Target, a bacterial VapC family toxin from a type II toxin-antitoxin system: MARYLLDTHTLLWHLEESAELPIMVRELLLQPTNQVFISVASWWEMAIKLSIGKLNTRAPLAQLMQLADQGYFKSLAIEPSHLLQLAQLPFPANGHRDPFDRLLIAQAQAENLTLLSRDAKFDAYSVQRLS

Starting design, a 69-residue minibinder: QEERRLESEKYEYAIKKGIKLLQKGRREGDKETARRFKKMLKQRLIDFYKLDPSWAPEIAEWKKIVYGN

Predicted starting complex, target first:
């Protein structure tokens, strides 16, 4: 079955039941035969932004992690092979991405995952994206 | 056996979450959301029964909600 990786915004939108989450993505996340991954990098990005006051969430981070577990999302650790992929990742002319997004791209490439993201800037890279 | 139990629990979660969204769409008059989730849930209930018929009592109760208005 299909294997997906959430970007950080899509993860948060799903956990907070945001109207920003596209209905097609919402349906994909509720298909039990799909494998949905959450990168540690997304949790790391959220933790940093919460600690410096650049992110507000409706629930504490620990509760968001618990909601993800209840949804049967798989955790994706950061492996050396992902870092090797990241080190070779180009900087396309139409968008230098922040370090968290670049790591997600590298992980998606290394693990052959389709990104679930509304951010069209990911299309500058060799990854599949649905929104 | 263990794999089937896990898969059944994923169906239970998806159906319960989908019903919450269907009911929200109905309450708020969001006809498109309600239509899409009703269609999705009809298929999920069929697939779940094929996977694990022992859930027939729960599936019957969920059908009442999904096929209702």
């Amino acid at each position: 079955m299909a294997r997906y990786l959430l970007d950080t915004h899509t993860l948060l939108w799903h956990l907070e039941e945001s109207a920003e989450l596209p209905i097609m993505v919402r349906e994909l996340l509720l298909q039990p035969t799909n494998q949905v991954f959450i990168s540690v990098a997304s949790w790391w990005e959220m933790a940093i932004k919460l600690s410096i006051g650049k992110l507000n969430t409706r629930a504490p981070l620990a509760q968001l992690m618990q909601l993800a577990d209840q949804g049967y999302f798989k955790s994706l650790a950061i492996e050396p092979s992902h870092l090797l992929q990241l080190a070779q990742l180009p900087f396309p002319a139409n968008g230098h991405r922040d370090p968290f997004d670049r790591l997600l791209i590298a992980q998606a490439q290394a693990e052959n995952l389709t990104l679930l993201s509304r951010d069209a800037k990911f299309d500058a890279y060799s990854v599949q994206r649905l929104s | 056996q263990e794999e089937r139990r896990l898969e059944s629990e994923k169906y239970e979660y998806a159906i319960k979450k989908g019903i919450k969204l269907l009911q929200k769409g109905r309450r708020e008059g969001d006809k498109e959301t309600a239509r899409r989730f009703k269609k999705m849930l009809k298929q999920r209930l069929i697939d779940f029964y094929k996977l694990d018929p022992s859930w027939a009592p729960e599936i019957a109760e969920w059908k009442k909600i999904v096929y209702g208005n």

The site on the target spans a helix bearing I23, R26, E27 and L30, the following loop with Q31 and P32, and a neighbouring patch formed by Q70, G71 and Y72. The binder's first helix lies across that patch, P32 and L30, while its second helix covers the stretch from I23 to Q31. All structures and binding outcomes here are computed predictions, not measurements.

## Design 1: E9F and F37K

When E9F and F37K are made together, predicted binding falls sharply. Binder position 9 still touches target Y72, but position 37 trades contact with target I23 and R26 for a salt bridge to E27. Binder A14 and M40 also lose target L30. Poorer nonpolar packing is a plausible cause, though neither change is isolated.

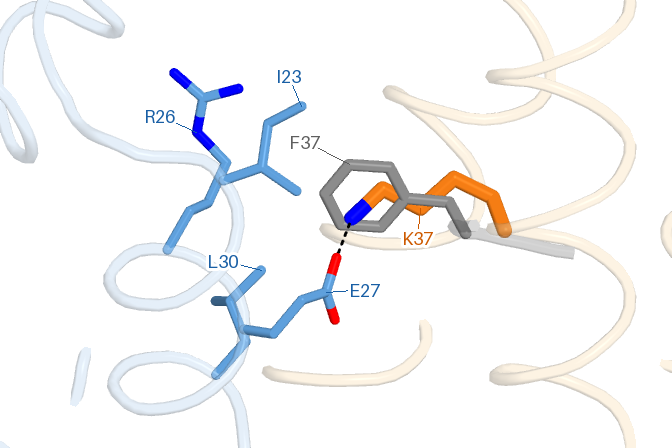
F37K near target I23, R26, E27 and L30, with the old side chain gray, the new one orange and target residues blue. Throughout, dashed lines are the polar contacts of just the one model drawn; the description keeps to bonds found in a majority of the models.

## Design 2: Y11E

For Y11E, expected binding drops steeply. Binder Y11 rests against target P32, and with glutamate there the complex has no reliable predicted arrangement. Aromatic rings stack well on proline, and a carboxylate is probably a poor substitute.

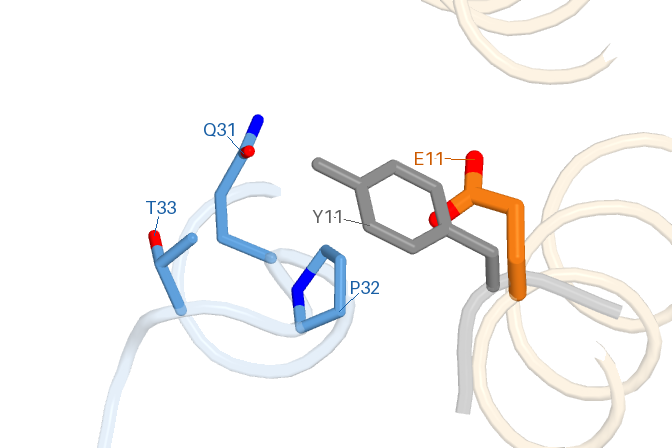
Y11E beside target Q31, P32 and T33.

## Design 3: E7Y

In the E7Y variant, modelled binding is stronger than in the baseline. The glutamate, on the binder's first helix, only grazes target T33, whereas the tyrosine lies against P32, probably covering more of its nonpolar ring. This design becomes the baseline.

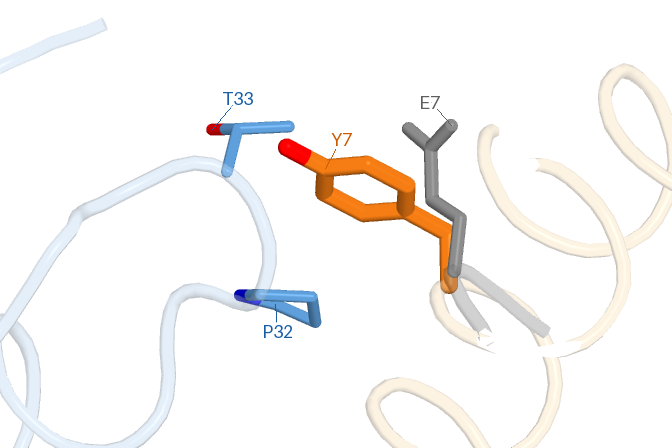
E7Y beside target P32 and T33.

## Design 4: Y7F and K10F

Carrying Y7F and K10F, the binder is predicted to bind far less readily. In the baseline both residues touch target P32, and K10 also meets target Y72. The variant cannot be placed with confidence, and the effects of losing a hydroxyl and replacing a lysine cannot be separated.

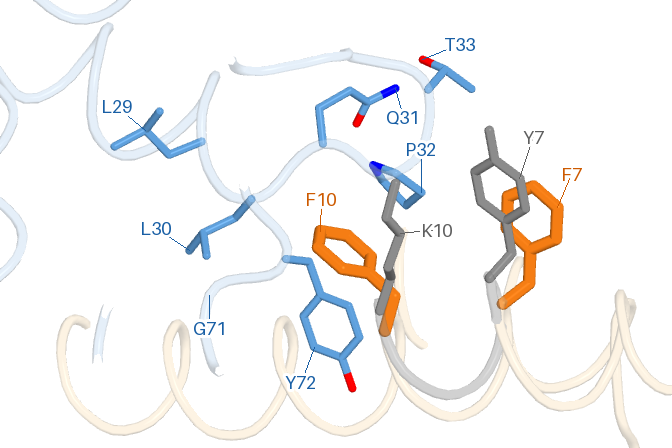
Y7F and K10F near target L30, P32, T33 and Y72.

## Design 5: Y11W

If Y11W is introduced, predicted binding goes down. The tryptophan keeps target P32 and reaches T33, but binder Y7 loses P32, and binder L6 and E9 lose target Y72. The larger ring appears to extend its own reach at its neighbours' expense.

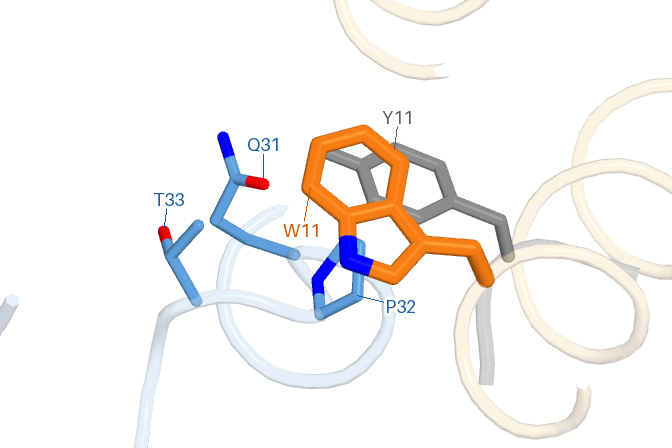
Y11W with target Q31, P32 and T33.

## Design 6: L6R

For L6R, computed binding declines. The leucine, early in the binder's first helix, sits against target Y72, while the arginine finds no lasting partner. A nonpolar side chain seems better suited to this aromatic surface.

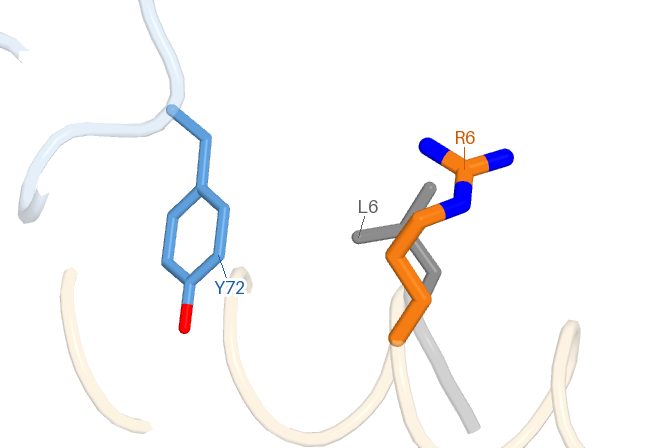
L6R beside target Y72.

## Design 7: A14W

In the A14W variant, predicted binding is much weaker than in the baseline. Binder A14 nestles against target L30 and P32. Tryptophan instead touches target H14, L30, G71 and F73 and hydrogen bonds to the G71 backbone, while binder R44 loses its hydrogen bond to the target L30 backbone. Despite the new contacts, the bulk probably disturbs a close fit.

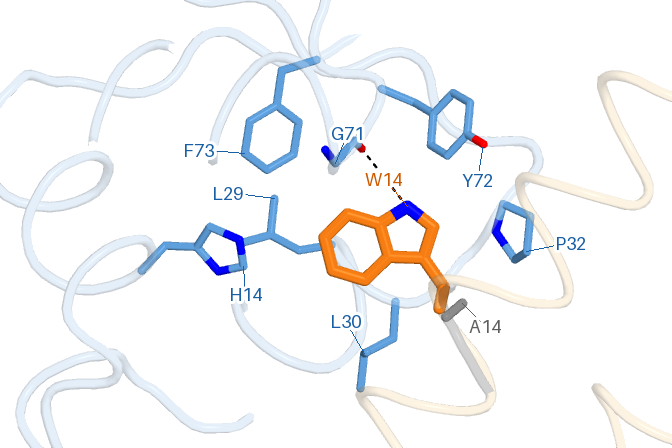
A14W among target H14, L30, P32, G71 and F73.

## Design 8: E9I

With E9I, the binder is expected to bind less readily. Either side chain touches target Y72, though binder Y13 loses that ring in the variant. The position may favor a polar tip, or the branched isoleucine may suit the helix less well.

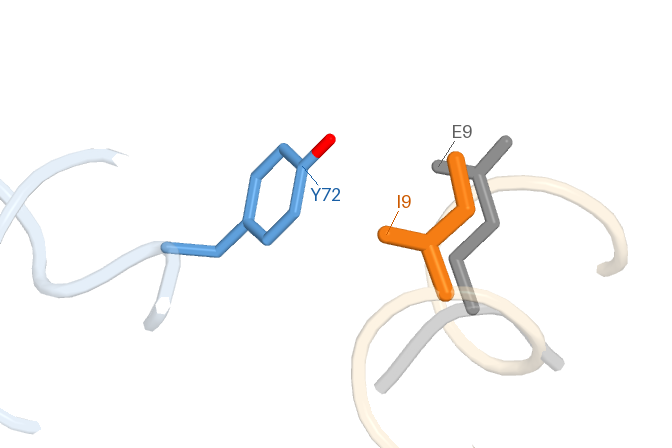
E9I beside target Y72.

## Design 9: K10M and Y13D

Making K10M and Y13D lowers predicted binding greatly. The binder docks differently: position 10 moves from target P32 and Y72 to I23, R26, E27 and L30, and position 13 leaves target Q70, G71 and Y72 to hydrogen bond with Q31. One or both original residues probably help set the orientation.

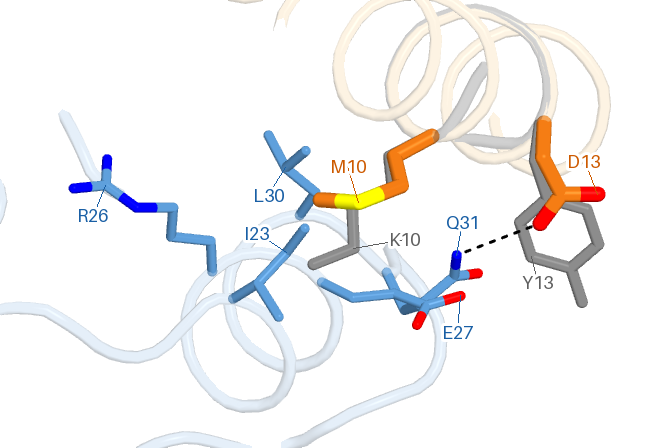
K10M and Y13D near target I23, R26, E27, L30 and Q31, with the old binder laid onto the new pose.

## Design 10: Y11N and Y13R

For Y11N with Y13R, modelled binding falls sharply. The binder gives up the rings that meet target P32 and the Q70 to Y72 patch, and no dependable docking emerges. Either loss could be responsible.

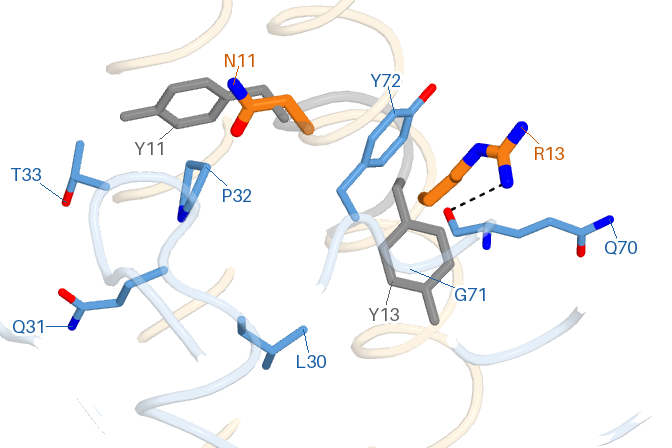
Y11N and Y13R near target P32, Q70, G71 and Y72.

## Design 11: Y13Q

In the Y13Q variant, computed binding is far weaker than in the baseline. Glutamine keeps target Y72 and hydrogen bonds to the Q70 backbone but no longer covers G71. The salt bridge from binder K17 to target E17 also disappears. The new hydrogen bond apparently cannot replace the tyrosine's broad surface.

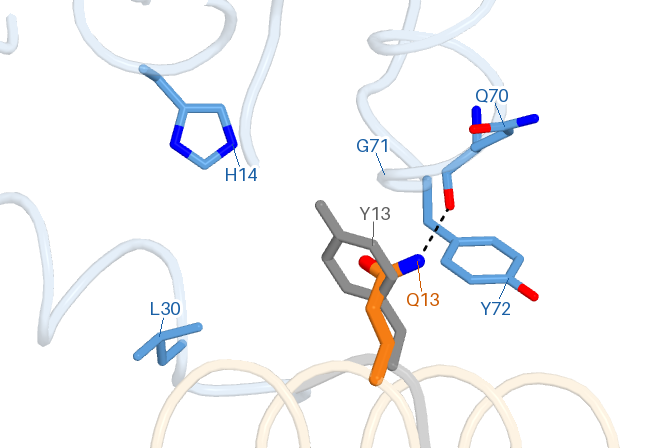
Y13Q among target H14, L30, Q70, G71 and Y72.

## Design 12: F37R

Carrying F37R, the binder is predicted to bind less readily. Arginine keeps target I23 and forms a salt bridge with E27, but brings a positive charge close to target R26, which the phenylalanine lay against. Binder R44 gains a salt bridge to E27 as binder R36 loses its own. Repulsion may outweigh the gains, as it may for lysine in design 1.

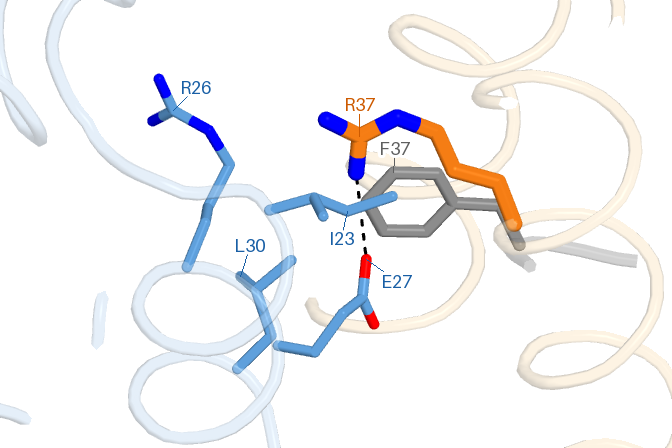
F37R near target I23, R26, E27 and L30.

## Design 13: L6M and K10W

When L6M and K10W are combined, expected binding drops steeply. Both original residues touch target Y72, and the variant has no trustworthy placement. As in design 4, an aromatic residue at binder position 10 accompanies a large loss, but the second change prevents firm attribution.

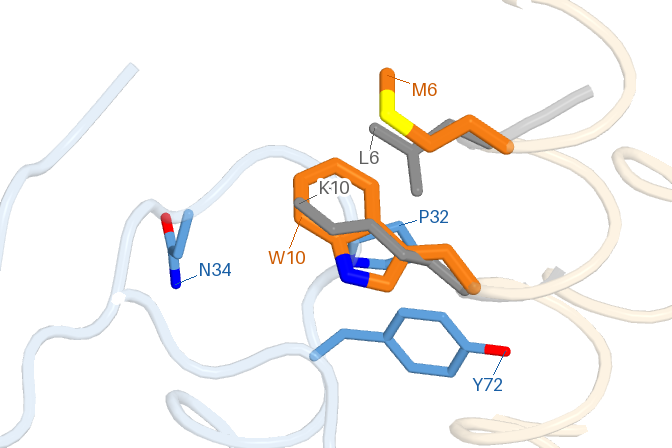
L6M and K10W near target P32, N34 and Y72.

## Design 14: M40V

For M40V, predicted binding goes down. Methionine on the binder's second helix spans target E27 and L30, whereas valine reaches only E27. Binder A14 also loses target L30, and binder Y7 loses target P32. Valine is probably too short to fill this space.

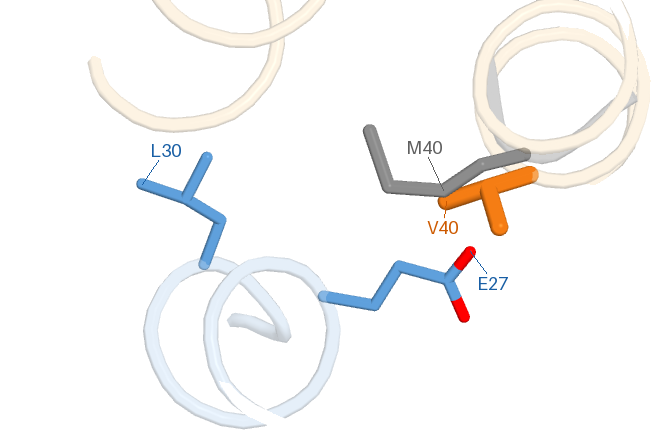
M40V beside target E27 and L30.

## Design 15: Y11V

In the Y11V variant, modelled binding is weaker than in the baseline. Valine still touches target P32, but binder E9 loses target Y72 and binder M40 loses target E27 and L30. Valine and tryptophan both cost less than glutamate, suggesting that position 11 needs nonpolar surface, preferably of tyrosine's size.

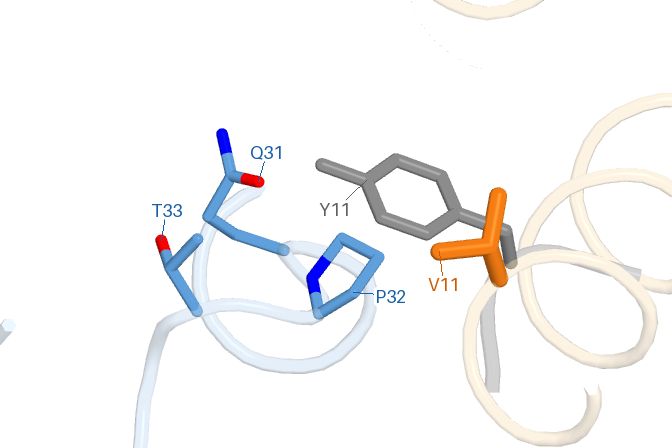
Y11V with target Q31, P32 and T33.

## Design 16: R44H

With R44H, the binder is predicted to bind more readily. Histidine, on the second helix, preserves the arginine's hydrogen bond to the target L30 backbone and its contact with Q31, and adds P32. Binder R36 and F37 also settle against target E27. The compact ring may fit this loop more closely. R44H joins E7Y in the baseline.

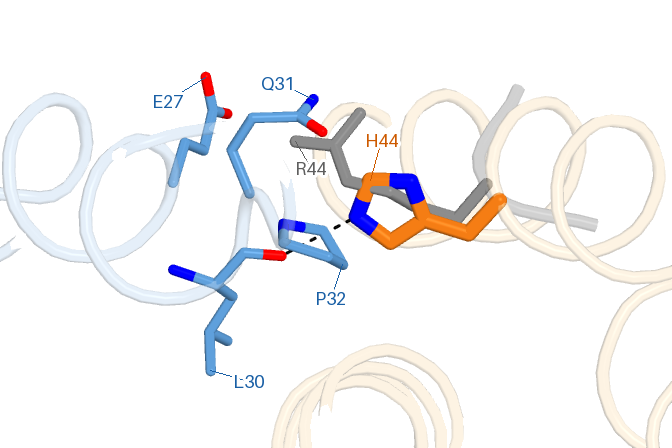
R44H near target E27, L30, Q31 and P32.

## Design 17: Q1S and E9K

Making Q1S and E9K raises predicted binding. Binder position 1 has no persistent target contact before or after. K9 stays against target Y72 without the hydrogen bond that E9 makes in the current baseline, and binder Y13 loses Y72. These contacts do not explain the gain, and neither change can take sole credit. Both are carried forward.

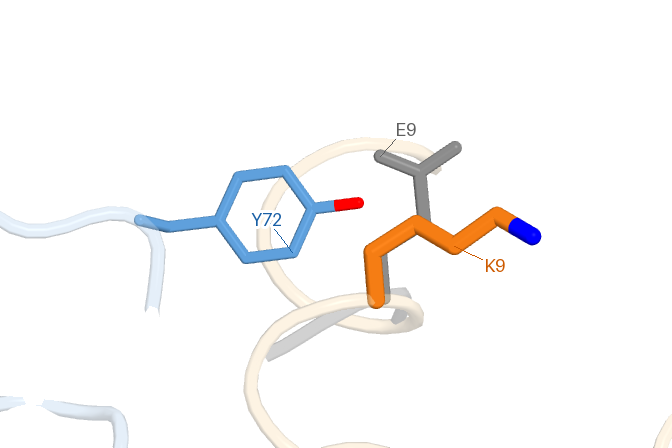
E9K beside target Y72.

## Design 18: K10I

For K10I, computed binding declines. Isoleucine retains target P32 and Y72, and binder Y13 regains Y72. However, Y13 loses a hydrogen bond to target H14, and binder Y7 loses target P32. The flexible lysine may accommodate its neighbours better than a branched or bulky residue does.

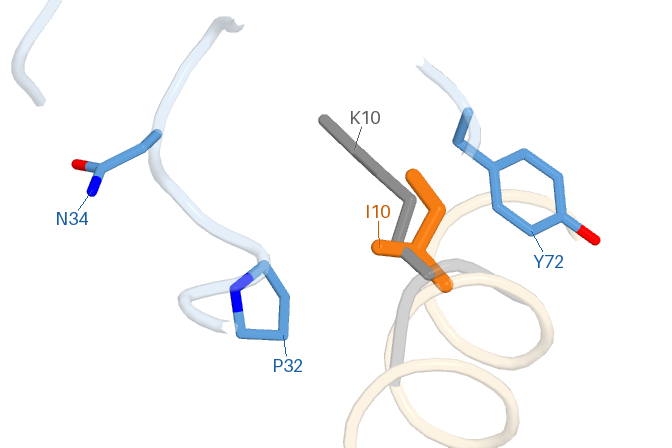
K10I near target P32, N34 and Y72.

## Final design

The best design is design 17, which carries Q1S, E7Y, E9K and R44H. Its interface is modelled with confidence, and its predicted binding is far better than that of the start.

Final sequence: SEERRLYSKKYEYAIKKGIKLLQKGRREGDKETARRFKKMLKQHLIDFYKLDPSWAPEIAEWKKIVYGN

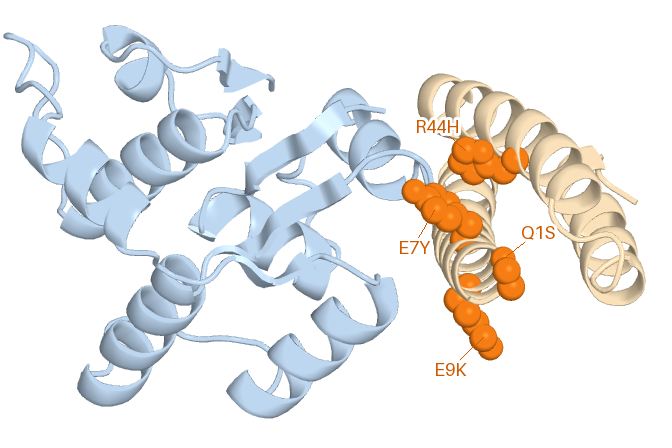
The final complex, with the target pale blue, the binder pale orange and side chains that differ from the start as orange spheres.

## What the target wants

The predictions favor a binder that surrounds target P32 and covers L30. On the binder's first helix, this means tyrosines at 7 and 11, lysine at 10 and a small residue at 14. Tyrosine at 13 covers target Q70 and G71, while leucine at 6 and a long polar side chain at 9 meet target Y72. Binder K17 pairs with target E17, although it is never varied. On the second helix, the predictions favor phenylalanine at 37 against target I23 and R26, methionine at 40 reaching target L30, and histidine at 44 hydrogen bonding to that leucine's backbone.

They disfavor bulk at binder position 14, negative charge at 11, loss of the ring at 13, arginine at 6 or 37, and beta-branched side chains at 9, 10, 11 or 40. An added hydrogen bond or salt bridge is no assurance of better predicted binding when it displaces existing contacts.